# Designing a nanobody against Collinsella RelE

This site on RelE, an addiction module toxin from Collinsella, mixes aromatic side chains with acidic and basic ones. A binder has to cover the rings while giving any charge it buries a partner to replace the surrounding water.

Target sequence: MACEVLLSDTARHQRDAIILFLTEDARATQRASAFIDELDEVIARLAAYPEFYPLARDEKLARNGYRKANVAGYIVLHRHVDNRVYITNIFHERQDYARLV

Starting nanobody: QVQLVESGGGLVQAGGSLRLSCAASGRTSSIRYVGWFRQAPGKEREFVAVVEWGDGYTDYAHSVKGRFTISRDNAKNTVYLQMNSLKPEDTAVYYCAVSLAGSRSPGGFYWGQGTQVTVSS

Co-folded model of the target and the binder:
Amino acid sequence: MACEVLLSDTARHQRDAIILFLTEDARATQRASAFIDELDEVIARLAAYPEFYPLARDEKLARNGYRKANVAGYIVLHRHVDNRVYITNIFHERQDYARLV
Amino acid sequence: QVQLVESGGGLVQAGGSLRLSCAASGRTSSIRYVGWFRQAPGKEREFVAVVEWGDGYTDYAHSVKGRFTISRDNAKNTVYLQMNSLKPEDTAVYYCAVSLAGSRSPGGFYWGQGTQVTVSS
């Protein structure tokens, strides 16, 4: 049974900022397209299997139910709550994202 | 394109153990995650275990945590599911599935053919 997948306002802004960076600053339009496609694939997977991706390695995030999916060098943080998946943040994989959540 | 072949299923008594294998071939360099799923008769396919291909991080469904162990052998492009303390409710067809970078597969996975596990009381 498909689960509803929702992006937070923060995650939407982070997605848009990544796309802008890849297209404008890095001049990497193919990378931007790949990022969009891979994010759509993660959303489809989460809709079908909301707990497929592992809990975050950080113990605090894991205790709070945060899971992570890798998308082209970015981390898609999400939680499965009340038959919905909330994508809360999208960070670069090299960020110290545990301290930012 | 990637091909997955599961093996190691069979009939076992409750309390027993089985080890499933999933051999991957083809374009294996784009694998991001490998998961085990299962489908019992009349039920939806459900998640069992996952391994992150790059760094080997694993996670499990609550119903199997502590009893099942997923592992990988990079040299053989093979993922294993060690199933211990088996129960009749573990009876199902077990599927291996992969997520690939840039894949547009239906449901987000490429699937194997499945292997039957039957646990008798």
């Amino acid at each position: 049974m498909a689960c509803e997948v929702l992006l937070s306002d923060t995650a939407r802004h982070q997605r848009d900022a990544i796309i802008l960076f890849l297209t404008e600053d890095a001049r990497a339009t193919q990378r931007a397209s790949a990022f969009i496609d891979e994010l759509d694939e993660v959303i489809a997977r989460l809709a079908a299997y909301p707990e497929f991706y592992p809990l975050a390695r950080d113990e605090k995030l894991a205790r709070n139910g945060y899971r992570k999916a890798n998308v082209a060098g970015y981390i898609v943080l999400h939680r499965h709550v009340d038959n919905r998946v909330y994508i809360t943040n999208i960070f670069h994989e090299r960020q110290d994202y545990a301290r930012l959540v | 394109q990637v091909q997955l072949v599961e093996s190691g299923g069979g009939l076992v008594q409750a309390g027993g153990s089985l080890r499933l294998s999933c051999a991957a071939s083809g374009r294996t360099s784009s694998i991001r995650y490998v998961g085990w799923f299962r489908q019992a008769p009349g039920k939806e396919r459900e998640f069992v275990a996952v391994v992150e291909w790059g760094d080997g991080y694993t996670d499990y469904a609550h119903s199997v945590k502590g009893r099942f162990t997923i592992s990988r052998d990079n040299a053989k492009n093979t993922v294993y599911l060690q199933m211990n303390s088996l129960k009749p409710e573990d009876t199902a067809v077990y599927y291996c599935a992969v997520s690939l970078a840039g894949s547009r597969s239906p449901g987000g996975f490429y699937w194997g053919q499945g292997t039957q596990v039957t646990v008798s009381s």

Residues are numbered sequentially along each chain, not by an antibody scheme. The target presents E38, E41 and R45 on a helix, Y49, F52, Y53, P54, L55 and R57 in a loop, and R67, K68 and N70 on a strand.

All structures here, and the effect of every swap, come from computational prediction rather than measurement. Each round alters the running best, initially the starting nanobody, and is judged against it.

## Round 1: D55E

With D55E in CDR2, predicted affinity decreases sharply. The binder's D55 lies against target R57 and forms a salt bridge with it, whereas the variant has no reliable placement. Glutamate keeps the charge but adds a methylene, so this pairing may depend on reach as well as charge. D55 stays.

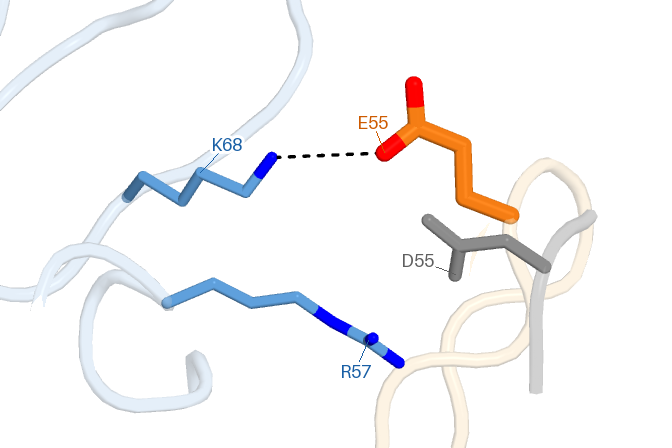
The D55E swap near target R57 and K68, with the old side chain gray, the new one orange and target residues blue. Only one of the repeated predictions is pictured each time, with dashes for its possible hydrogen bonds; the text goes by what most predictions agree on, which may be fewer bonds.

## Round 2: D55W and D59L

Combining D55W and D59L in CDR2 has a strongly negative predicted effect. Besides the D55 pairing, the binder stands to lose D59, which rests on target P54, hydrogen-bonds to the L55 backbone and forms a salt bridge with R67. The variant's position is uncertain. Hydrophobic replacements probably leave both arginines without partners, though neither swap can be blamed individually. Both are dropped.

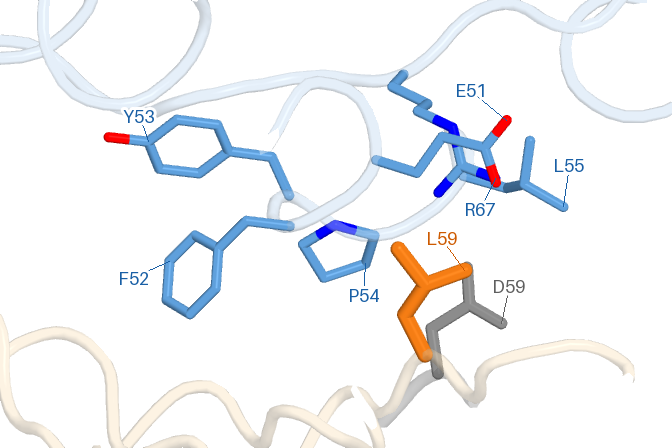
D59L, laid onto the earlier design's pose, near target P54, L55 and R67.

## Round 3: Y57F

The Y57F variant, also in CDR2, is predicted to bind worse. The binder's Y57 leans on target P54 and R57 and hydrogen-bonds to the L55 backbone. Phenylalanine removes only the hydroxyl, yet the complex no longer models convincingly. A purely nonpolar side chain may be a poor neighbor for exposed backbone, and the swap is set aside.

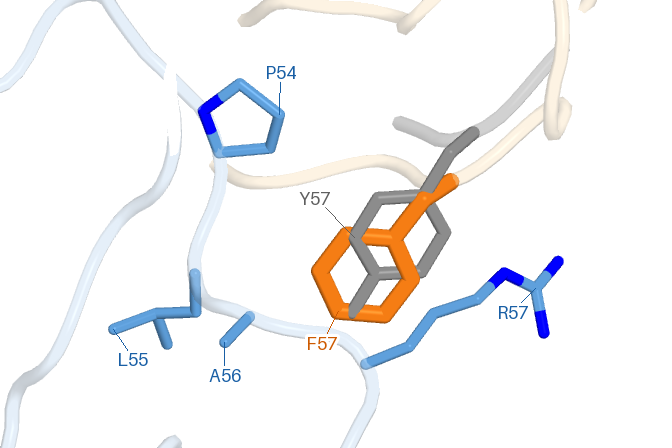
Y57F beside target P54, L55, A56 and R57.

## Round 4: G54S and S105T

Predicted affinity increases with G54S in CDR2 and S105T in CDR3. Binder position 54 makes no persistent contact before or after, while position 105 goes from none to grazing target E41. These contacts explain little. Both swaps could restrict loop flexibility, but their contributions cannot be separated. The pair enters the running best.

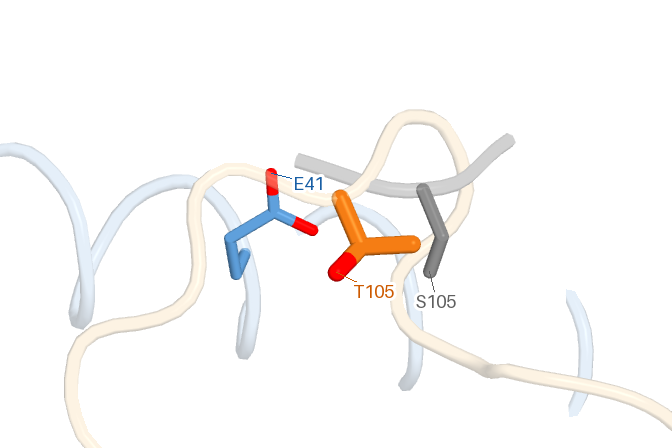
S105T next to target E41.

## Round 5: E52S

For E52S in CDR2, the predicted effect is strongly negative. The binder's E52 forms a salt bridge with target K68 and a hydrogen bond with N70. Serine is neutral and probably too short to stand in for it, and no dependable complex emerges. E52 is retained.

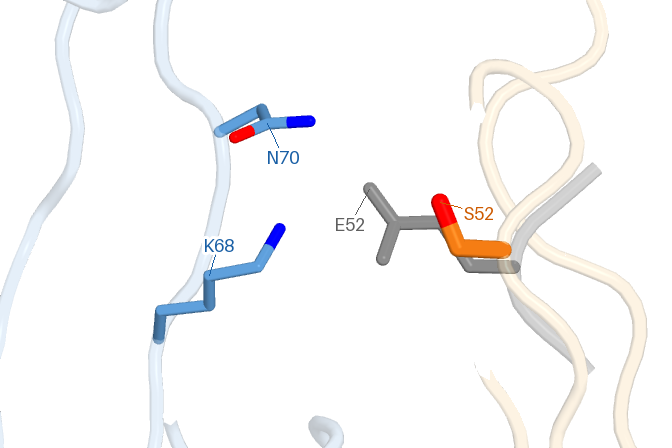
E52S with target K68 and N70.

## Round 6: G102H

G102H in CDR3 lowers predicted affinity substantially. The binder's G102 only brushes target E38, and the histidine variant cannot be placed with confidence. So light a contact does not explain the loss, but glycine may permit a close approach or a backbone turn that a larger residue prevents. Glycine stays.

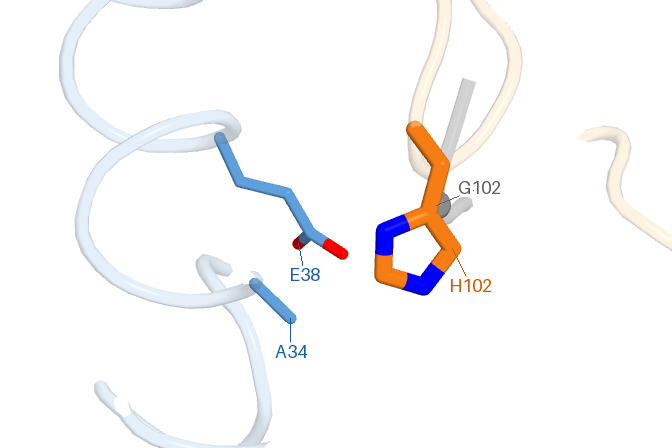
G102H near target A34 and E38.

## Round 7: R32I

With R32I in CDR1, the nanobody is predicted to bind much worse. In the starting design, binder R32 forms a salt bridge with target E38 and a hydrogen bond to the N70 backbone, although in the running best it merely skims E38, N70, V71 and A72. The variant's placement is unresolved. A positive charge near E38 may matter more than these faint contacts suggest, so R32 remains.

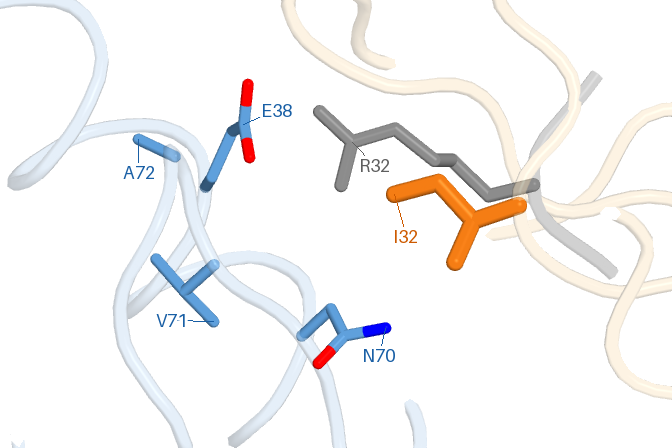
R32I among target E38, N70, V71 and A72.

## Round 8: F109Y

Predicted affinity falls steeply on making F109Y in CDR3. The binder's F109 nestles against target R45, Y49 and F52, while the tyrosine version finds no convincing fit. The added hydroxyl may crowd this aromatic cluster or become buried without a hydrogen-bond partner. The swap is rejected.

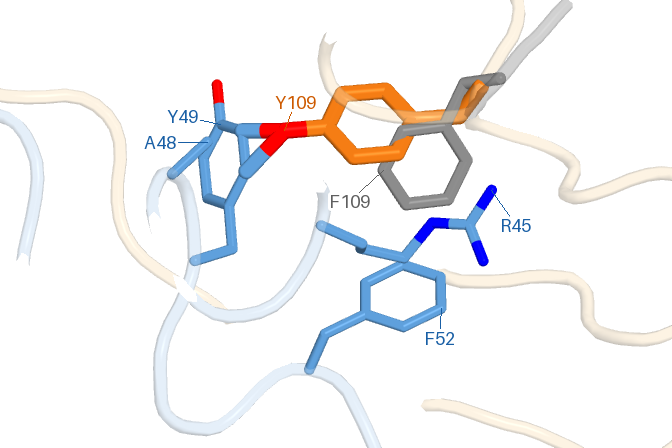
F109Y against target R45, A48, Y49 and F52.

## Round 9: E52R

E52R in CDR2 has a large negative predicted effect. It puts a positive charge where the binder's glutamate pairs with target K68 and hydrogen-bonds to N70, and the resulting arrangement is uncertain. Repulsion from K68 is plausible, but neutral serine also fares badly, so the missing carboxylate is the simplest shared explanation. E52 stays.

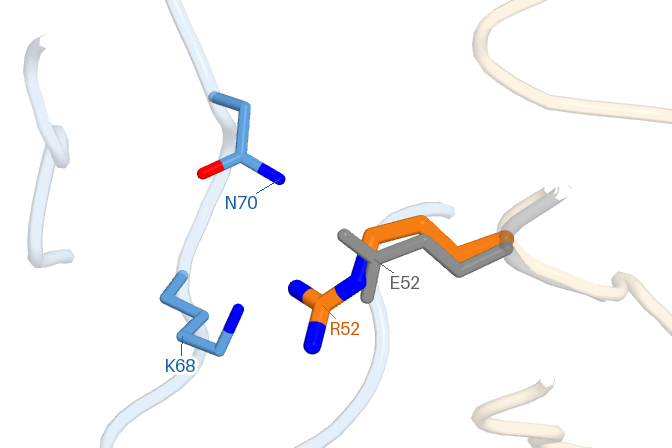
E52R, laid onto the earlier design's pose, facing target K68 and N70.

## Round 10: R32G and G102T

The variant carrying R32G in CDR1 and G102T in CDR3 is predicted to bind far worse. Both original binder residues lightly touch target E38, and without them no trustworthy complex forms in the model. The result agrees with the earlier single swaps at these positions, without showing which change costs more. Neither is kept.

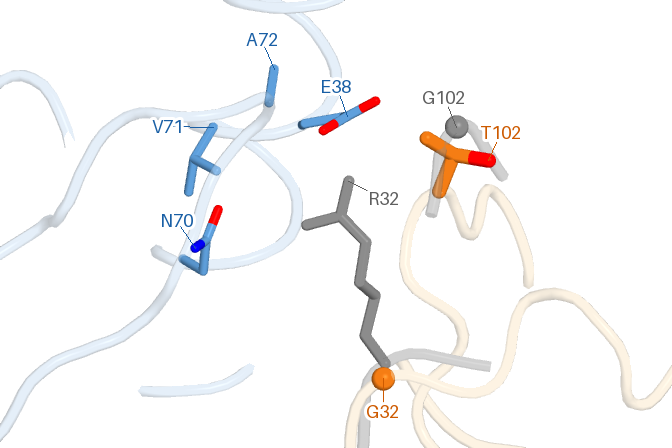
R32G and G102T near target E38, N70, V71 and A72.

## Round 11: V50R

V50R in CDR2 brings a large decrease in predicted affinity. The binder's V50 sits against target F52 and P54, a nonpolar surface suited to a compact hydrocarbon. The arginine variant has no clear placement, perhaps because the side chain is too large, with the burial of its charge a possible further cost. Valine remains.

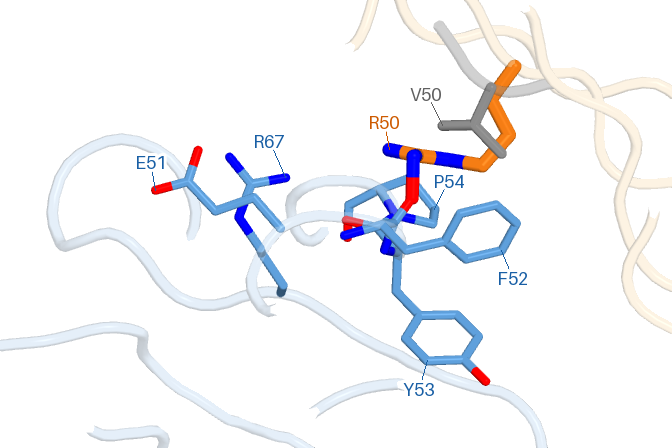
V50R near target F52, Y53, P54 and R67.

## Round 12: V50Y and G102K

Together, V50Y in CDR2 and G102K in CDR3 have a strongly negative predicted effect. The binder's V50 contacts with target F52 and P54, and the glancing G102 contact with E38, give way to an unreliable model. Both swaps add bulk where a larger residue has already done poorly. Crowding at either position could be responsible, and both are discarded.

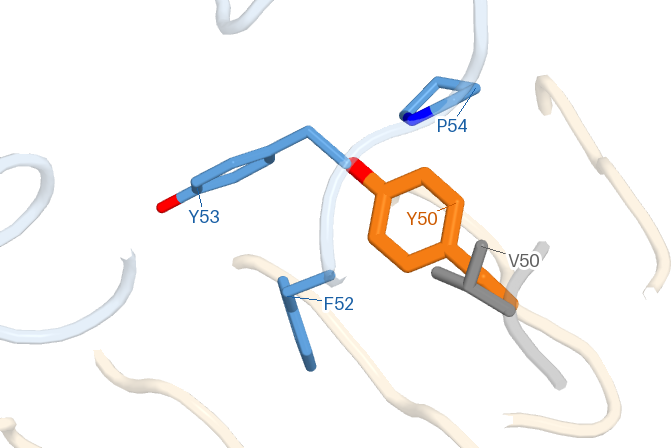
V50Y beside target F52, Y53 and P54.

## Round 13: Y57N

With Y57N in CDR2, predicted affinity increases sharply. The binder's asparagine keeps the tyrosine's contacts with target P54 and R57, though the hydrogen bond to the L55 backbone is absent in this model. Elsewhere, binder D55 gains a backbone hydrogen bond to target R57, and T105 gains one to E41.

A smaller side chain may let the loop settle closer. Read alongside Y57F, the result suggests that polarity matters here and the ring is dispensable. N57 joins the running best.

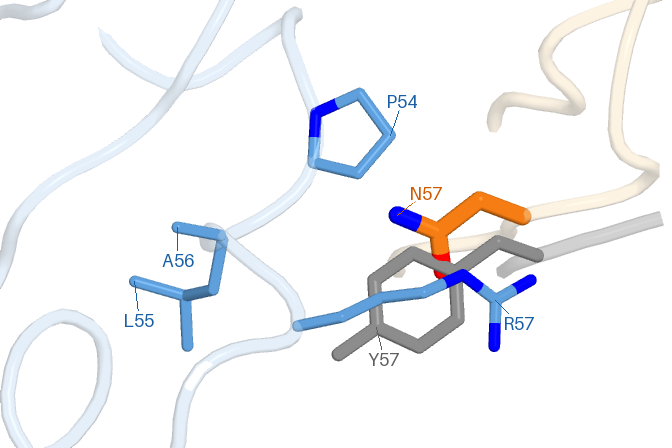
Y57N alongside target P54, L55, A56 and R57.

## Round 14: G108V

The G108V variant in CDR3 is predicted to bind much worse. The binder's G108 makes a backbone hydrogen bond to target R45, and with valine the complex is no longer confidently positioned. Valine has the same backbone carbonyl, but its branched side chain may block the approach or disfavor the loop shape needed. G108 is kept.

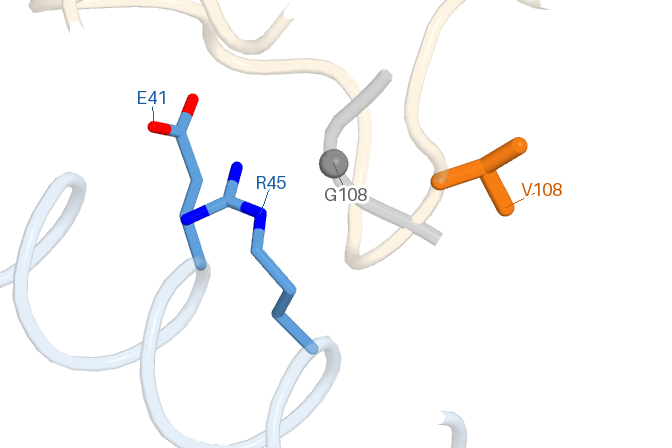
G108V near target E41 and R45.

## Round 15: S99E

S99E in CDR3 has a positive predicted effect. The binder's serine only grazes target R45, whereas glutamate lies against R45 and Y53, forming a salt bridge with the arginine and a hydrogen bond with the tyrosine. Its extra reach and negative charge appear to outweigh the loss of the binder's T105 backbone hydrogen bond to target E41. E99 is carried forward.

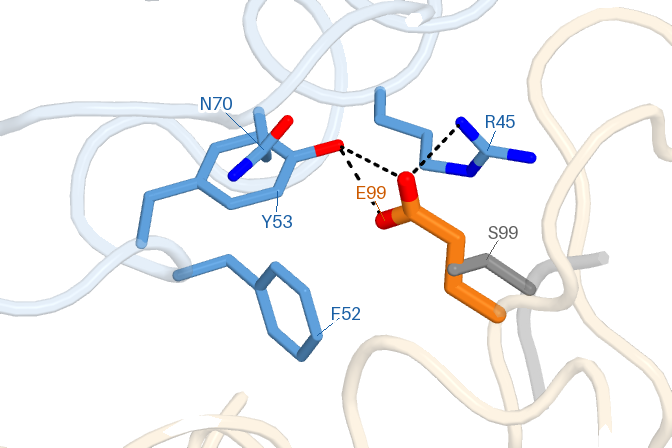
S99E among target R45, F52, Y53 and N70.

## Round 16: S103D and G107N

Predicted affinity decreases with S103D and G107N, both in CDR3. Binder position 103 has no lasting contact in either form, and position 107 loses its slight touch on target E41. Meanwhile, binder R32 gains contact with target N70, including a hydrogen bond to its backbone, so the contacts do not account for the decline. An extra acid near the acidic helix, or a changed loop shape, could contribute. The pair is dropped.

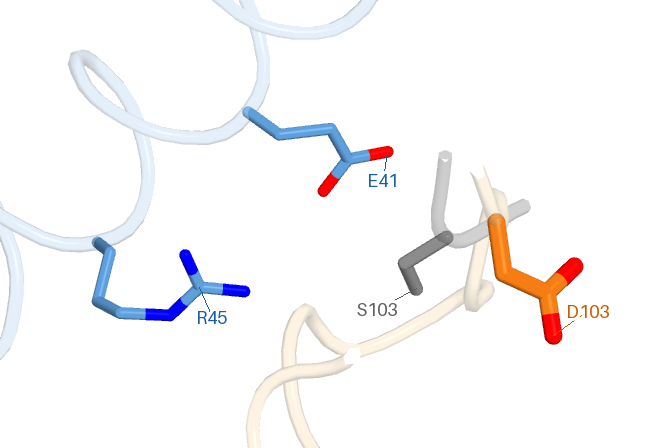
S103D near target E41 and R45.

## Round 17: Y33A and F109R

Making Y33A in CDR1 and F109R in CDR3 gives a variant predicted to bind far worse. The binder's Y33 covers target F52, Y53 and P54 and hydrogen-bonds to the N70 backbone, while F109 meets R45, Y49 and F52. No credible arrangement survives. Removing both rings probably dismantles the nonpolar core, and the new arginine may repel R45, but the effects are not separable. Both aromatics stay.

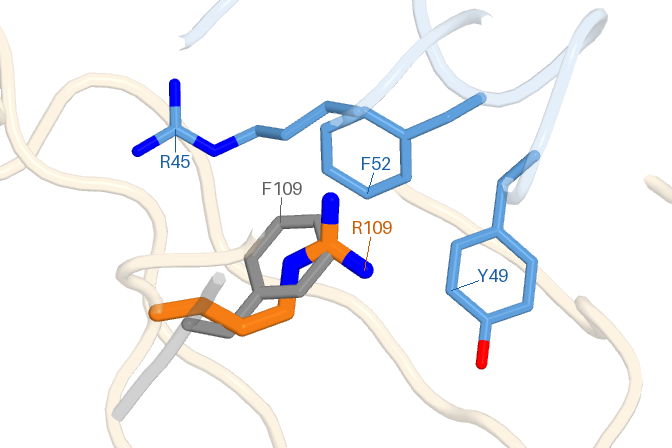
F109R, laid onto the earlier design's pose, by target R45, Y49 and F52.

## Round 18: T58F

T58F in CDR2 leaves predicted affinity essentially unchanged. Threonine and phenylalanine alike only brush target P54, although binder R104 gains a contact with target D37. The ring seems to find little extra surface to cover, and the running best keeps T58.

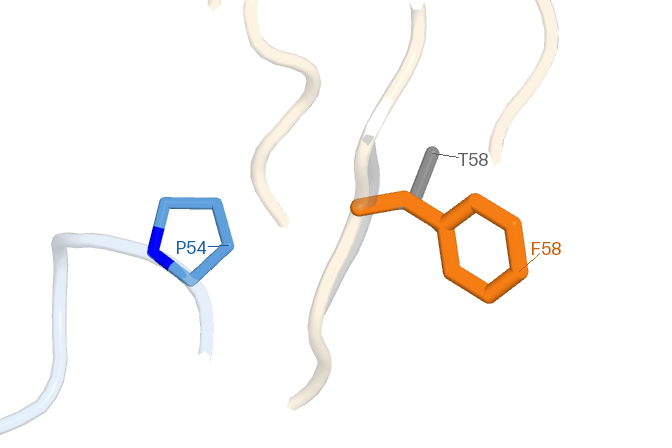
T58F near target P54.

## The resulting design

The best design overall comes from round 15 and carries G54S, Y57N, S99E and S105T. It is predicted to bind far better than the starting nanobody, with a confidently modelled interface. In this final model, binder N57 does hydrogen-bond to the target's L55 backbone, R32 forms a salt bridge with E38, and the G102 backbone hydrogen-bonds to E38.

Final sequence: QVQLVESGGGLVQAGGSLRLSCAASGRTSSIRYVGWFRQAPGKEREFVAVVEWSDGNTDYAHSVKGRFTISRDNAKNTVYLQMNSLKPEDTAVYYCAVELAGSRTPGGFYWGQGTQVTVSS

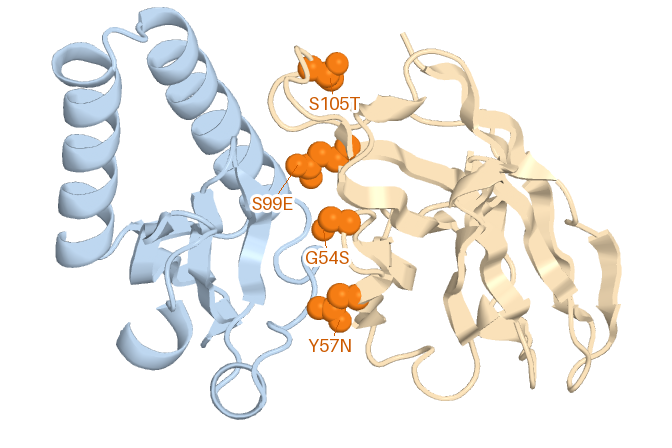
The whole final complex, with the target pale blue, the binder pale orange and the side chains that differ from the start as orange spheres.

## What this target wants from a binder

The predictions favor a closely fitted nonpolar core over target Y49, F52, Y53 and P54. The binder supplies it with Y33, compact V50 and F109, supported by framework residues F37 and F47, which were never varied. Extra bulk at position 50 and even a hydroxyl at 109 are disfavored.

Around that core, the predictions favor complementary charges of suitable length: binder E52 for target K68, D55 for R57, D59 for R67, E99 for R45 and R32 for E38. The case for D59, like that for Y33, rests on contacts and a combined swap. Binder position 57 does best with small, polar asparagine, and S54 and T105 are supported only as a pair.

The modelled results argue against removing or reversing these charges, lengthening D55, or adding side chains at binder G102 and G108, where the backbone itself meets the target helix. The clearest predicted gains come from a smaller polar residue beside the target's loop and an acid long enough to reach its R45.